Designing a minibinder against an NFACT RNA-binding domain-containing protein

The target is an NFACT RNA-binding domain-containing protein from Opisthokonta, and the sequence used may be just one domain of it. Its site combines strands, neighbouring loops and helices, including a helix near the end of the chain.

Target sequence: MYTAYDPPVTIYMGRDKVENEDLIKYAWPQDVWFHVDKLSSAHVYLRLPECIASWESIPEPLLIDCAQLVKANSIEGNKKDNLTIIYTPGSNLKVKRIYVPKRENPIVNRLNKTKVEREVDHEAERIERIKKENVVKRAAAAQKKKADAELAKAREAEKVARSYDSLFSHDDYEDDGQKKSIRELEDDFM

The starting binder has 66 residues and three helices: GYMAQFIENEEDLRFYRLLRRLFRERVREARREAAEAGEELDEEDVRDYLRILRLMFMDFLRERDQ

The predicted pose of the binder on its target:
């Protein structure tokens, strides 16, 4: 476990394949995964604090720290200059990229000084998070009941506003010819 | 499929099944999100996610070979 930025943010790096599997299996929605593009790589997870609202708005110094940590701990990647590091939340289909021209030892050394070898029960941490979220969800459900009543009023007004013609639905089947469909990808997970 | 040919033991199979479940769940969820937005699911995004999962699997196998 590493710490970076001010205020401090937690960064996990899997010690071995067992912890890497746990980090994937018990990932939080606010975990952002970093990996060297197109090469074997260390797995680095940034657990976003509440003060960083979106993975798309991670401060550049924190992105650089995570990217340098990934490079430094990747067998092939550490030996290469001009690397691309991909990062994404585990639940997202799209990735972003950050370019690392070379290893920056002042950054890597600073991060290594924060390193704490701690056994983390990632399953237990996920369960505790879900318990806390269920409390929040119950409060949100009560608020949604109020919003649904307001929506019913809006639907009544919409009946008057939507008397115009609905155009035909478009079936936009274009055969790309060269690419597998999403259904084929689901069936052939390879 | 390509990844299945590299499965040599129960640990590999367990991890492969985890990744397959994650892939299927994410695509189903992304389909719902696209439908709610009045859009279709972008096939290139799905292919990119599959590439990520393949990277994770190959990293797992490499640790096995050390």
């Amino acid at each position: 476990m590493y710490t970076a930025y001010d205020p401090p943010v937690t960064i996990y790096m899997g010690r071995d394949k067992v912890e890497n599997e746990d980090l994937i299996k018990y990932a939080w929605p606010q975990d952002v995964w970093f990996h060297v593009d197109k090469l074997s790589s260390a797995h680095v997870y940034l657990r976003l604090p509440e003060c960083i609202a979106s993975w798309e708005s991670i401060p550049e110094p924190l992105l650089i720290d995570c990217a340098q940590l990934v490079k430094a701990n990747s067998i092939e990647g550490n030996k290469k200059d001009n690397l691309t590091i991909i990062y994404t939340p585990g639940s997202n289909l799209k990735v972003k990229r950050i370019y690392v021209p070379k290893r920056e030892n002042p950054i890597v050394n600073r991060l290594n000084k924060t390193k704490v070898e701690r056994e983390v029960d990632h399953e237990a941490e996920r369960i505790e998070r879900i318990k806390k979220e269920n409390v929040v969800k119950r409060a949100a459900a009560a608020q949604k009941k109020k919003a649904d009543a307001e929506l019913a009023k809006a639907r009544e007004a919409e009946k008057v506003a939507r008397s115009y013609d609905s155009l035909f639905s478009h079936d936009d089947y274009e055969d790309d010819g060269q690419k597998k469909s999403i259904r084929e990808l689901e069936d052939d997970f390879m | 499929g390509y990844m299945a040919q590299f499965i040599e033991n129960e640990e590999d199979l367990r991890f492969y099944r985890l990744l397959r479940r994650l892939f299927r769940e994410r695509v189903r969820e992304a389909r719902r999100e696209a439908a709610e937005a009045g859009e279709e699911l972008d096939e290139e995004d799905v292919r990119d996610y599959l590439r990520i999962l393949r990277l994770m699997f190959m990293d797992f196998l490499r640790e096995r070979d050390q």

All structures here are computed, and each effect comes from a model's assessment of the predicted interface, with nothing measured. Every round edits the current lead, at first the starting binder, and is compared with it. Residues belong to the binder unless marked as the target's.

1. Problem: What does R14->F do in helix 2? Solution: The variant is predicted to bind much worse and is dropped. R14 forms a salt bridge with target E21, which an uncharged aromatic ring cannot replace. That loss is a plausible cause, but the variant cannot be placed reliably, so its new contacts are unknown.

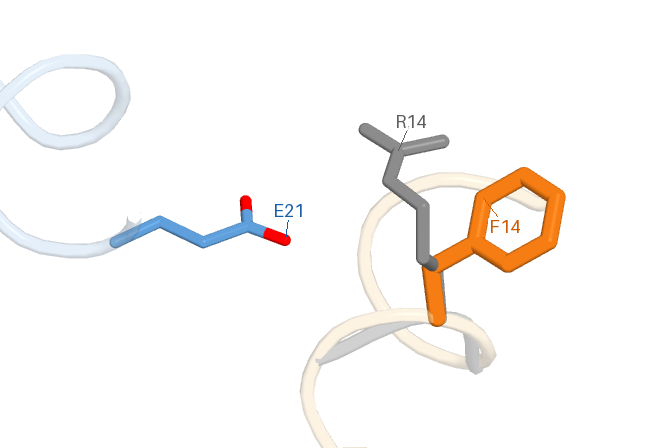
R14->F near target E21, laid onto the earlier design's pose, with the old side chain gray, the new one orange and target residues blue. In every panel, a dashed line is a polar contact in that particular model; the text counts only contacts that most of the models share.

2. Problem: How does I52->M + F60->H in helix 3 fare? Solution: Predicted binding is much better, and this becomes the current lead. I52 rests on target W33 and V95, whereas the unbranched, flexible methionine reaches target W33, I86 and T88, perhaps fitting the strand surface more closely. H60 lies against target K17, as F60 did. The binder also repositions: R26 hydrogen-bonds to the backbone of target G90, while Y16 and R20 leave target F189. This round cannot divide the credit between the edits.

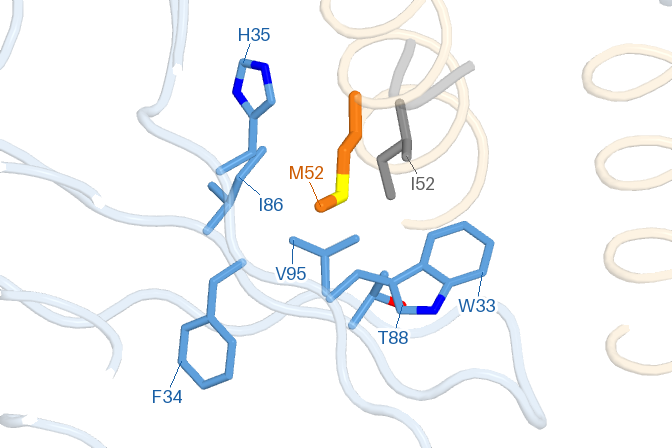
I52->M with target W33, F34, H35, I86, T88 and V95.

3. Problem: What follows from R14->H in helix 2? Solution: The design is predicted to bind worse, so arginine stays. R14 both lies against target E21 and pairs with its charge. The shorter, mostly neutral histidine offers only a hydrogen bond. New contacts from Y16 and L19 to target F189 apparently do not compensate.

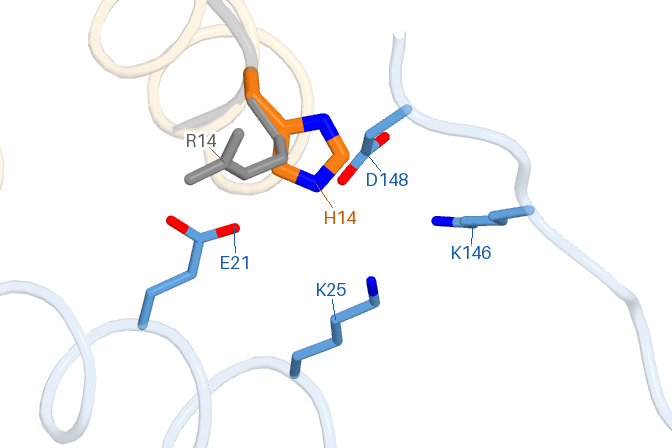
R14->H with target E21, K25, K146 and D148, the old binder laid onto the new pose.

4. Problem: What comes of I7->V + E43->A + M52->I + H60->F? Solution: The model predicts much worse binding, and the set is discarded. Loop position 7 has no lasting target contact either way, and A43 only grazes target I182 and L185. The other edits undo round 2: I52 trades target I86 and T88 for V95, and F60 remains on target K17. R26 loses its bond to target G90. The reversal is the likely cause, though no edit is isolated.

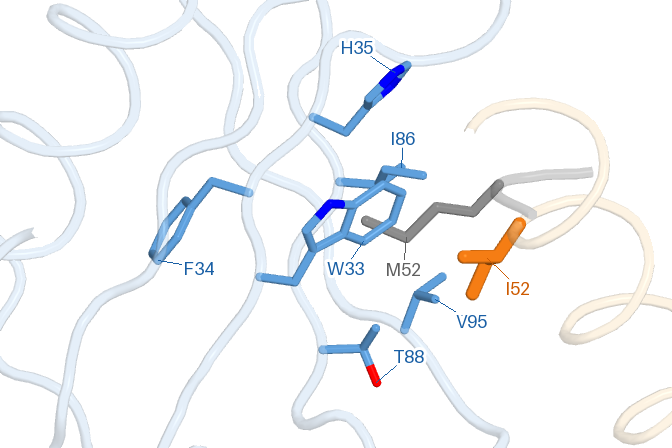
M52->I with target W33, F34, H35, I86, T88 and V95.

5. Problem: How does R28->Y in helix 2 compare? Solution: Predicted binding is about the same, and the current lead stands. Neither side chain holds a steady contact with the target, which probably explains the tolerance. Contacts gained elsewhere, with target F189 and M190, bring no clear benefit.

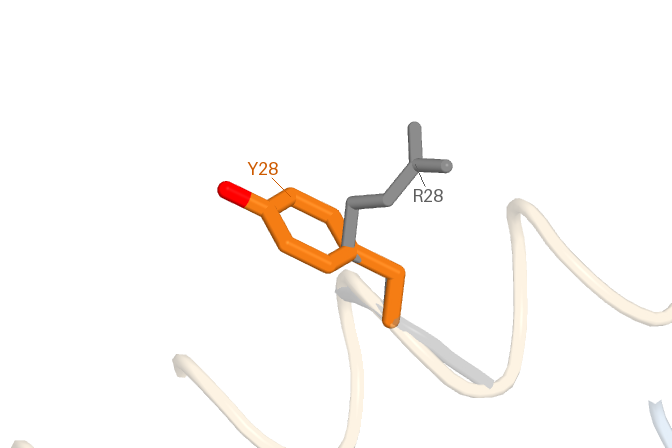
R28->Y, the old binder laid onto the new pose, with no target residue near enough to draw.

6. Problem: And R32->Y, a turn further along? Solution: The variant is expected to bind about as well and is not kept. Both arginine and tyrosine stay clear of the interface, so the new ring has no partner to engage.

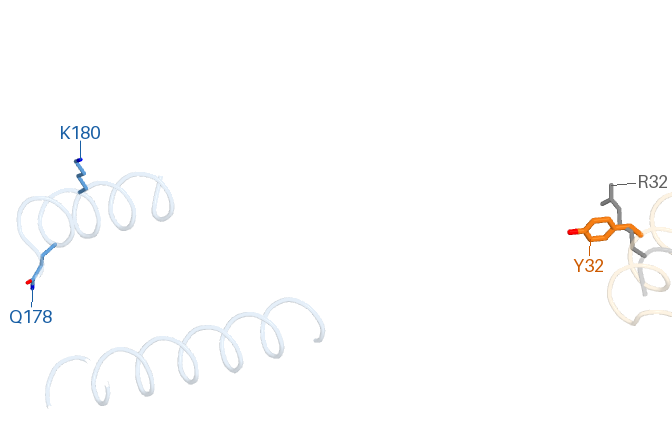
R32->Y with target Q178 and K180.

7. Problem: What is the effect of M52->V in helix 3? Solution: This single edit is predicted to bind much worse and is rejected. Valine keeps target W33 and T88 but loses target I86, and the salt bridge from D48 to target R97 disappears. A short, branched side chain seems unable to fill the space methionine occupies. This supports a role for M52 in round 2.

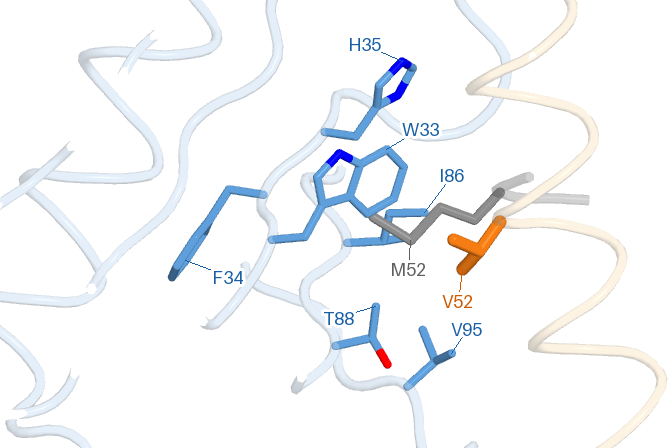
M52->V with target W33, F34, H35, I86, T88 and V95.

8. Problem: Where does R14->K + V27->L + R32->H + E63->D lead? Solution: To much worse predicted binding, so none of it is kept. K14 retains the positive charge yet loses target E21. The shorter D63 still touches target K17 but gives up the hydrogen bond to its backbone and the contact with target D16. L27 gains packing on target L93, I182 and E186, and H32 stays out of contact. The losses at 14 and 63 suggest that matching charge is insufficient, although neither is tested alone.

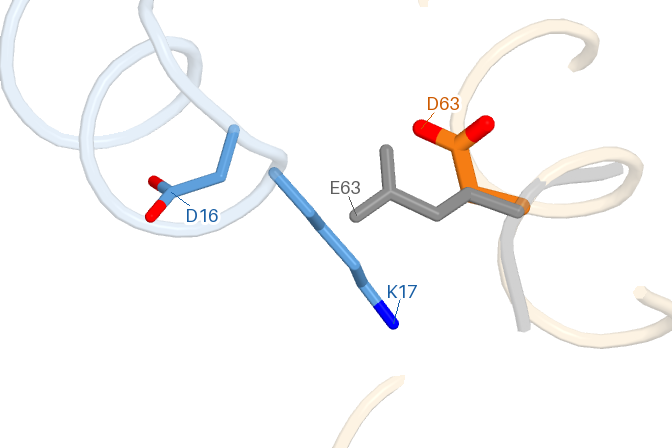
E63->D with target D16 and K17.

9. Problem: What happens with E29->R in helix 2? Solution: The design is predicted to bind better and becomes the current lead. Both side chains merely brush target S91, so the contacts do not explain the gain. Reversing the charge might alter longer-range electrostatics, but that is conjecture.

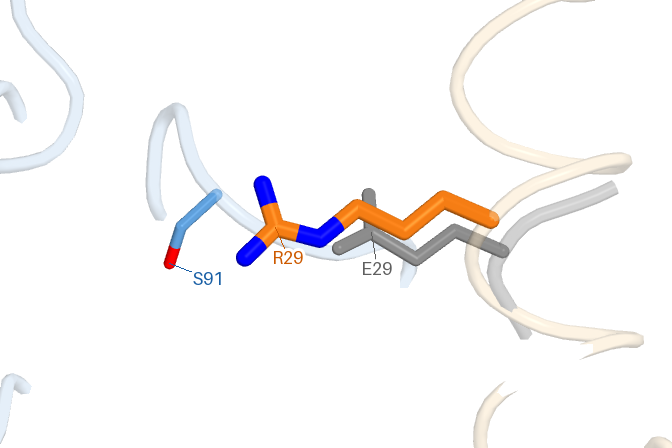
E29->R with target S91.

10. Problem: What does E33->R do in the same helix? Solution: Binding is predicted to be much worse, and E33 remains. The glutamate has no stable target contact, and the arginine only skims target S91. Elsewhere, R24 gains a salt bridge to target E186, while L19 leaves target I24 and R62 loses its hydrogen bond to target S40. The effect may be indirect, as local contacts do not account for its size.

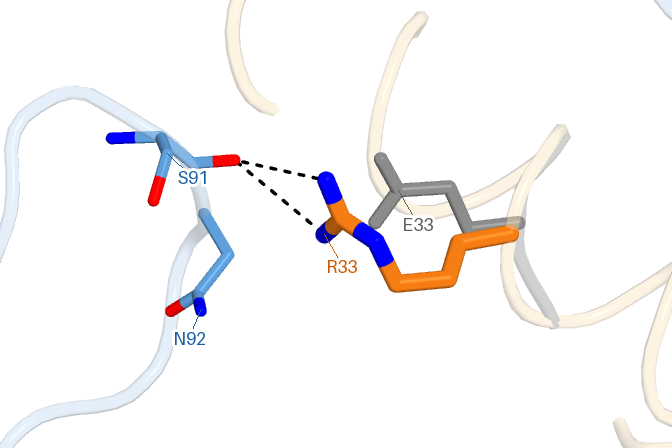
E33->R with target S91 and N92, the old binder laid onto the new pose.

11. Problem: How does R14->K + L19->V + L55->I + R62->K turn out? Solution: It is predicted to bind much worse and is set aside. In the current lead, R14 pairs with target E21, L19 meets target I24, L55 rests on target H35 and K38, and R62 hydrogen-bonds to target S40. Each swap looks conservative but changes reach or shape at a contact. No dependable bound structure emerges, so blame cannot be assigned.

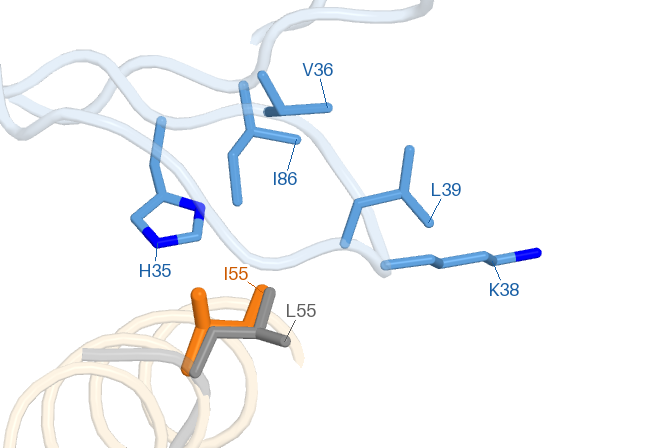
L55->I with target H35, V36, K38, L39 and I86, the variant laid onto the earlier design's pose.

12. Problem: What results from G1->S + V27->Y + R28->S + Y49->V? Solution: The model predicts better binding, and all four edits enter the current lead. Y27 keeps target L93 and extends to target L185, while the smaller V49 keeps target L93 and releases T88. S1 lightly touches target F189 and M190, and S28 target I182. F23 now also meets target L93, and R29 hydrogen-bonds to the backbone of target S91. Moving bulk from 49 to 27 may improve packing around that leucine, but the gain belongs to the whole set.

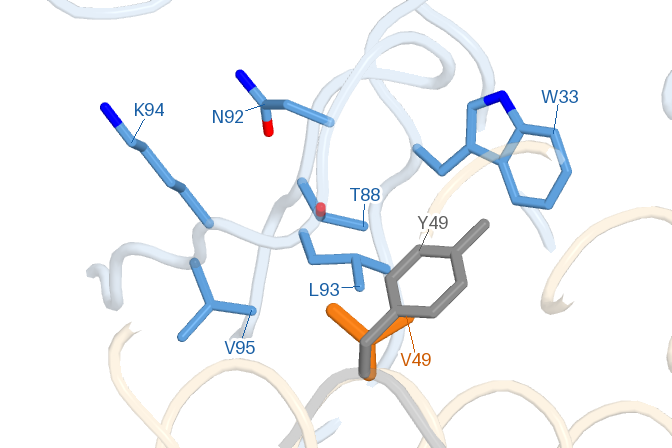
Y49->V with target W33, T88, N92, L93, K94 and V95.

13. Problem: What does A30->K do in helix 2? Solution: The variant is predicted to bind much worse, so alanine stays. A30 sits against target L93, and lysine adds target N92. Far away, however, H60 leaves target K17, and E63 loses target D16 and its bond to the K17 backbone. A long, charged side chain at this close approach may lever the binder out of position.

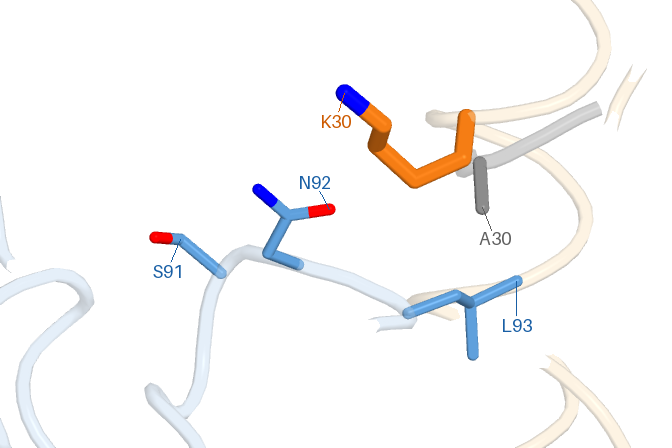
A30->K with target S91, N92 and L93.

14. Problem: How does Y2->F + F23->H + D48->E + M56->I fare? Solution: Predicted binding is much worse, and the current lead is unchanged. F23 packs against target L93 and L185, whereas the more polar histidine scarcely reaches L93. I56 keeps target W33 and H43 but loses target I24. E48 preserves the salt bridge to target R97, and F2 loses a faint contact with target M190. The binder settles differently, and thinner hydrophobic packing at 23 and 56 is a plausible reason for the decline.

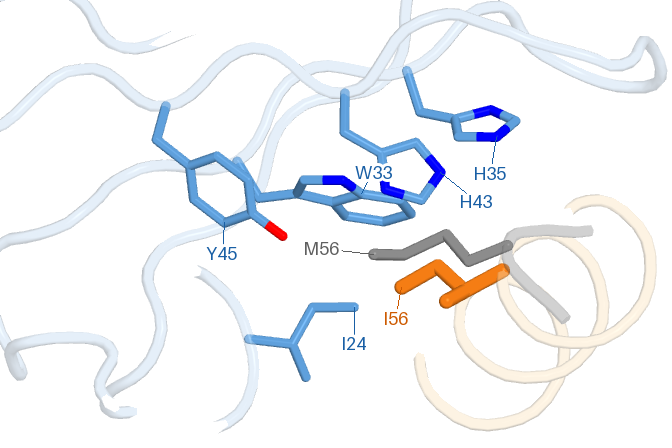
M56->I with target I24, W33, H35, H43 and Y45.

15. Problem: What about R29->N + E63->W? Solution: The pair is predicted to bind worse and is not adopted. N29 keeps the hydrogen bond to the backbone of target S91, though without the positive charge. W63 packs against target K17, N20 and H43 but loses target D16 and the bond to the K17 backbone. A bulky ring may be a poor substitute for that polar anchor, but either edit could be responsible.

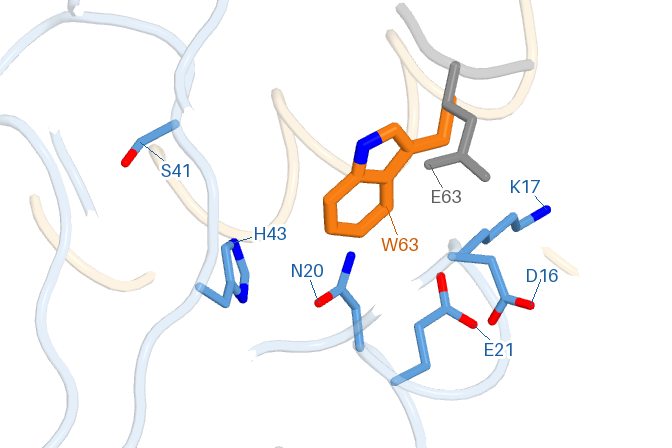
E63->W with target D16, K17, N20, E21, S41 and H43.

16. Problem: What does F15->K bring in helix 2? Solution: Worse predicted binding, so F15 stays. Its ring covers target E21 and I24, which lysine hardly touches, and no salt bridge forms despite the nearby acid. H60 also leaves target K17. This position appears to need nonpolar surface more than opposite charge.

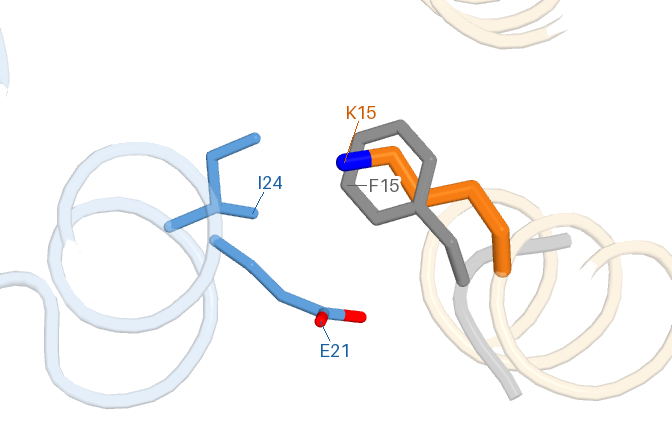
F15->K with target E21 and I24.

17. Problem: What is the outcome of S28->R + D48->E + M52->V + R54->E? Solution: The design is predicted to bind much worse and is dropped. R28 and E54 lose light contacts with target I182 and F189, respectively, while E48 still pairs with target R97. V52 loses target H35, which M52 reaches in the current lead. The binder moves, and R26 lets go of the target G90 backbone. Round 7 makes valine the main suspect.

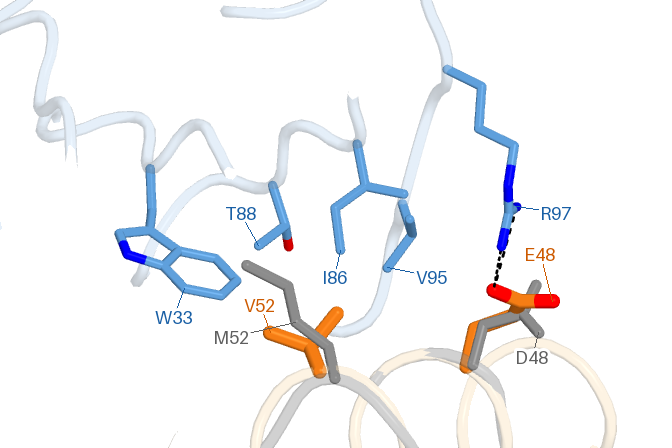
M52->V and D48->E with target W33, I86, T88, V95 and R97, the old binder laid onto the new pose.

18. Problem: What does F15->M + Y27->V + S28->R + M52->V do? Solution: Much worse binding is predicted, and the edits are rejected. M15 retains target E21 and I24, and R28 loses its slight touch on target I182. V27 exchanges target L185 for E186, and F23 leaves target L93. V52 meets target I86 and T88 but loses target W33 and H35. Valine's contacts vary between rounds, yet it never covers as much as methionine, a likely contributor here too.

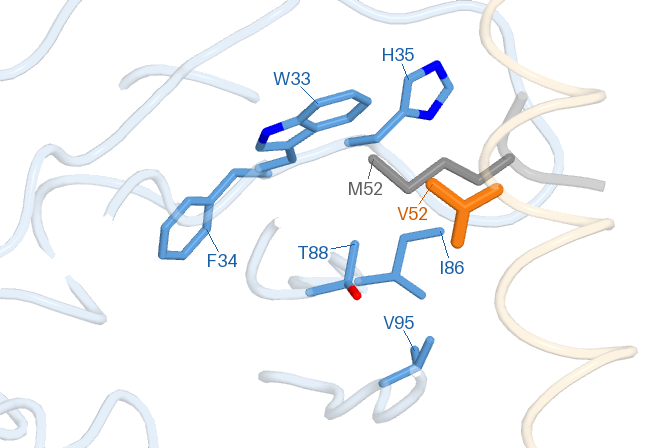
M52->V with target W33, F34, H35, I86, T88 and V95.

The best design is the one from round 12, carrying G1->S + V27->Y + R28->S + E29->R + I52->M + Y49->V + F60->H. It is predicted to bind much better than the start, with a confidently modelled interface.

Final sequence: SYMAQFIENEEDLRFYRLLRRLFRERYSRARREAAEAGEELDEEDVRDVLRMLRLMFMDHLRERDQ

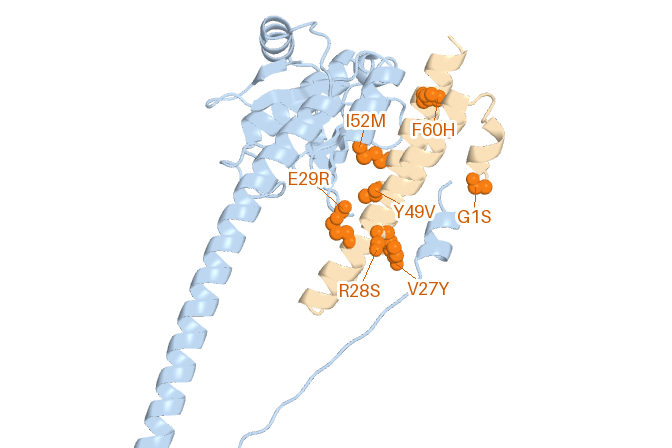
The final complex, with the target pale blue, the binder pale orange and side chains that differ from the start as orange spheres.

What does this target want from a binder? The predictions favor a long, flexible hydrophobic side chain, methionine, at 52 against target W33, H35 and T88. Beside target E21 they favor arginine at 14, with a hydrophobic F15 extending onto target I24. Near the target loop bearing S91 and L93, they favor a small A30 and arginine at 29.

With less direct evidence, they favor aromatic residues at 23 and 27 over target L93 and L185, a compact V49, M56 across target I24, W33 and H43, and E63 bonded to the target K17 backbone. The final model also has hydrogen bonds from R26 to the target G90 backbone and from D59 to target H35 and H43, though neither position was edited.

The predictions argue against short, branched residues at 52, replacing R14, lysine at 15 or 30, and arginine at 33. Tyrosine at the peripheral positions 28 and 32 makes little difference, and swaps that preserve charge or hydrophobicity can still lose contacts that depend on length and shape.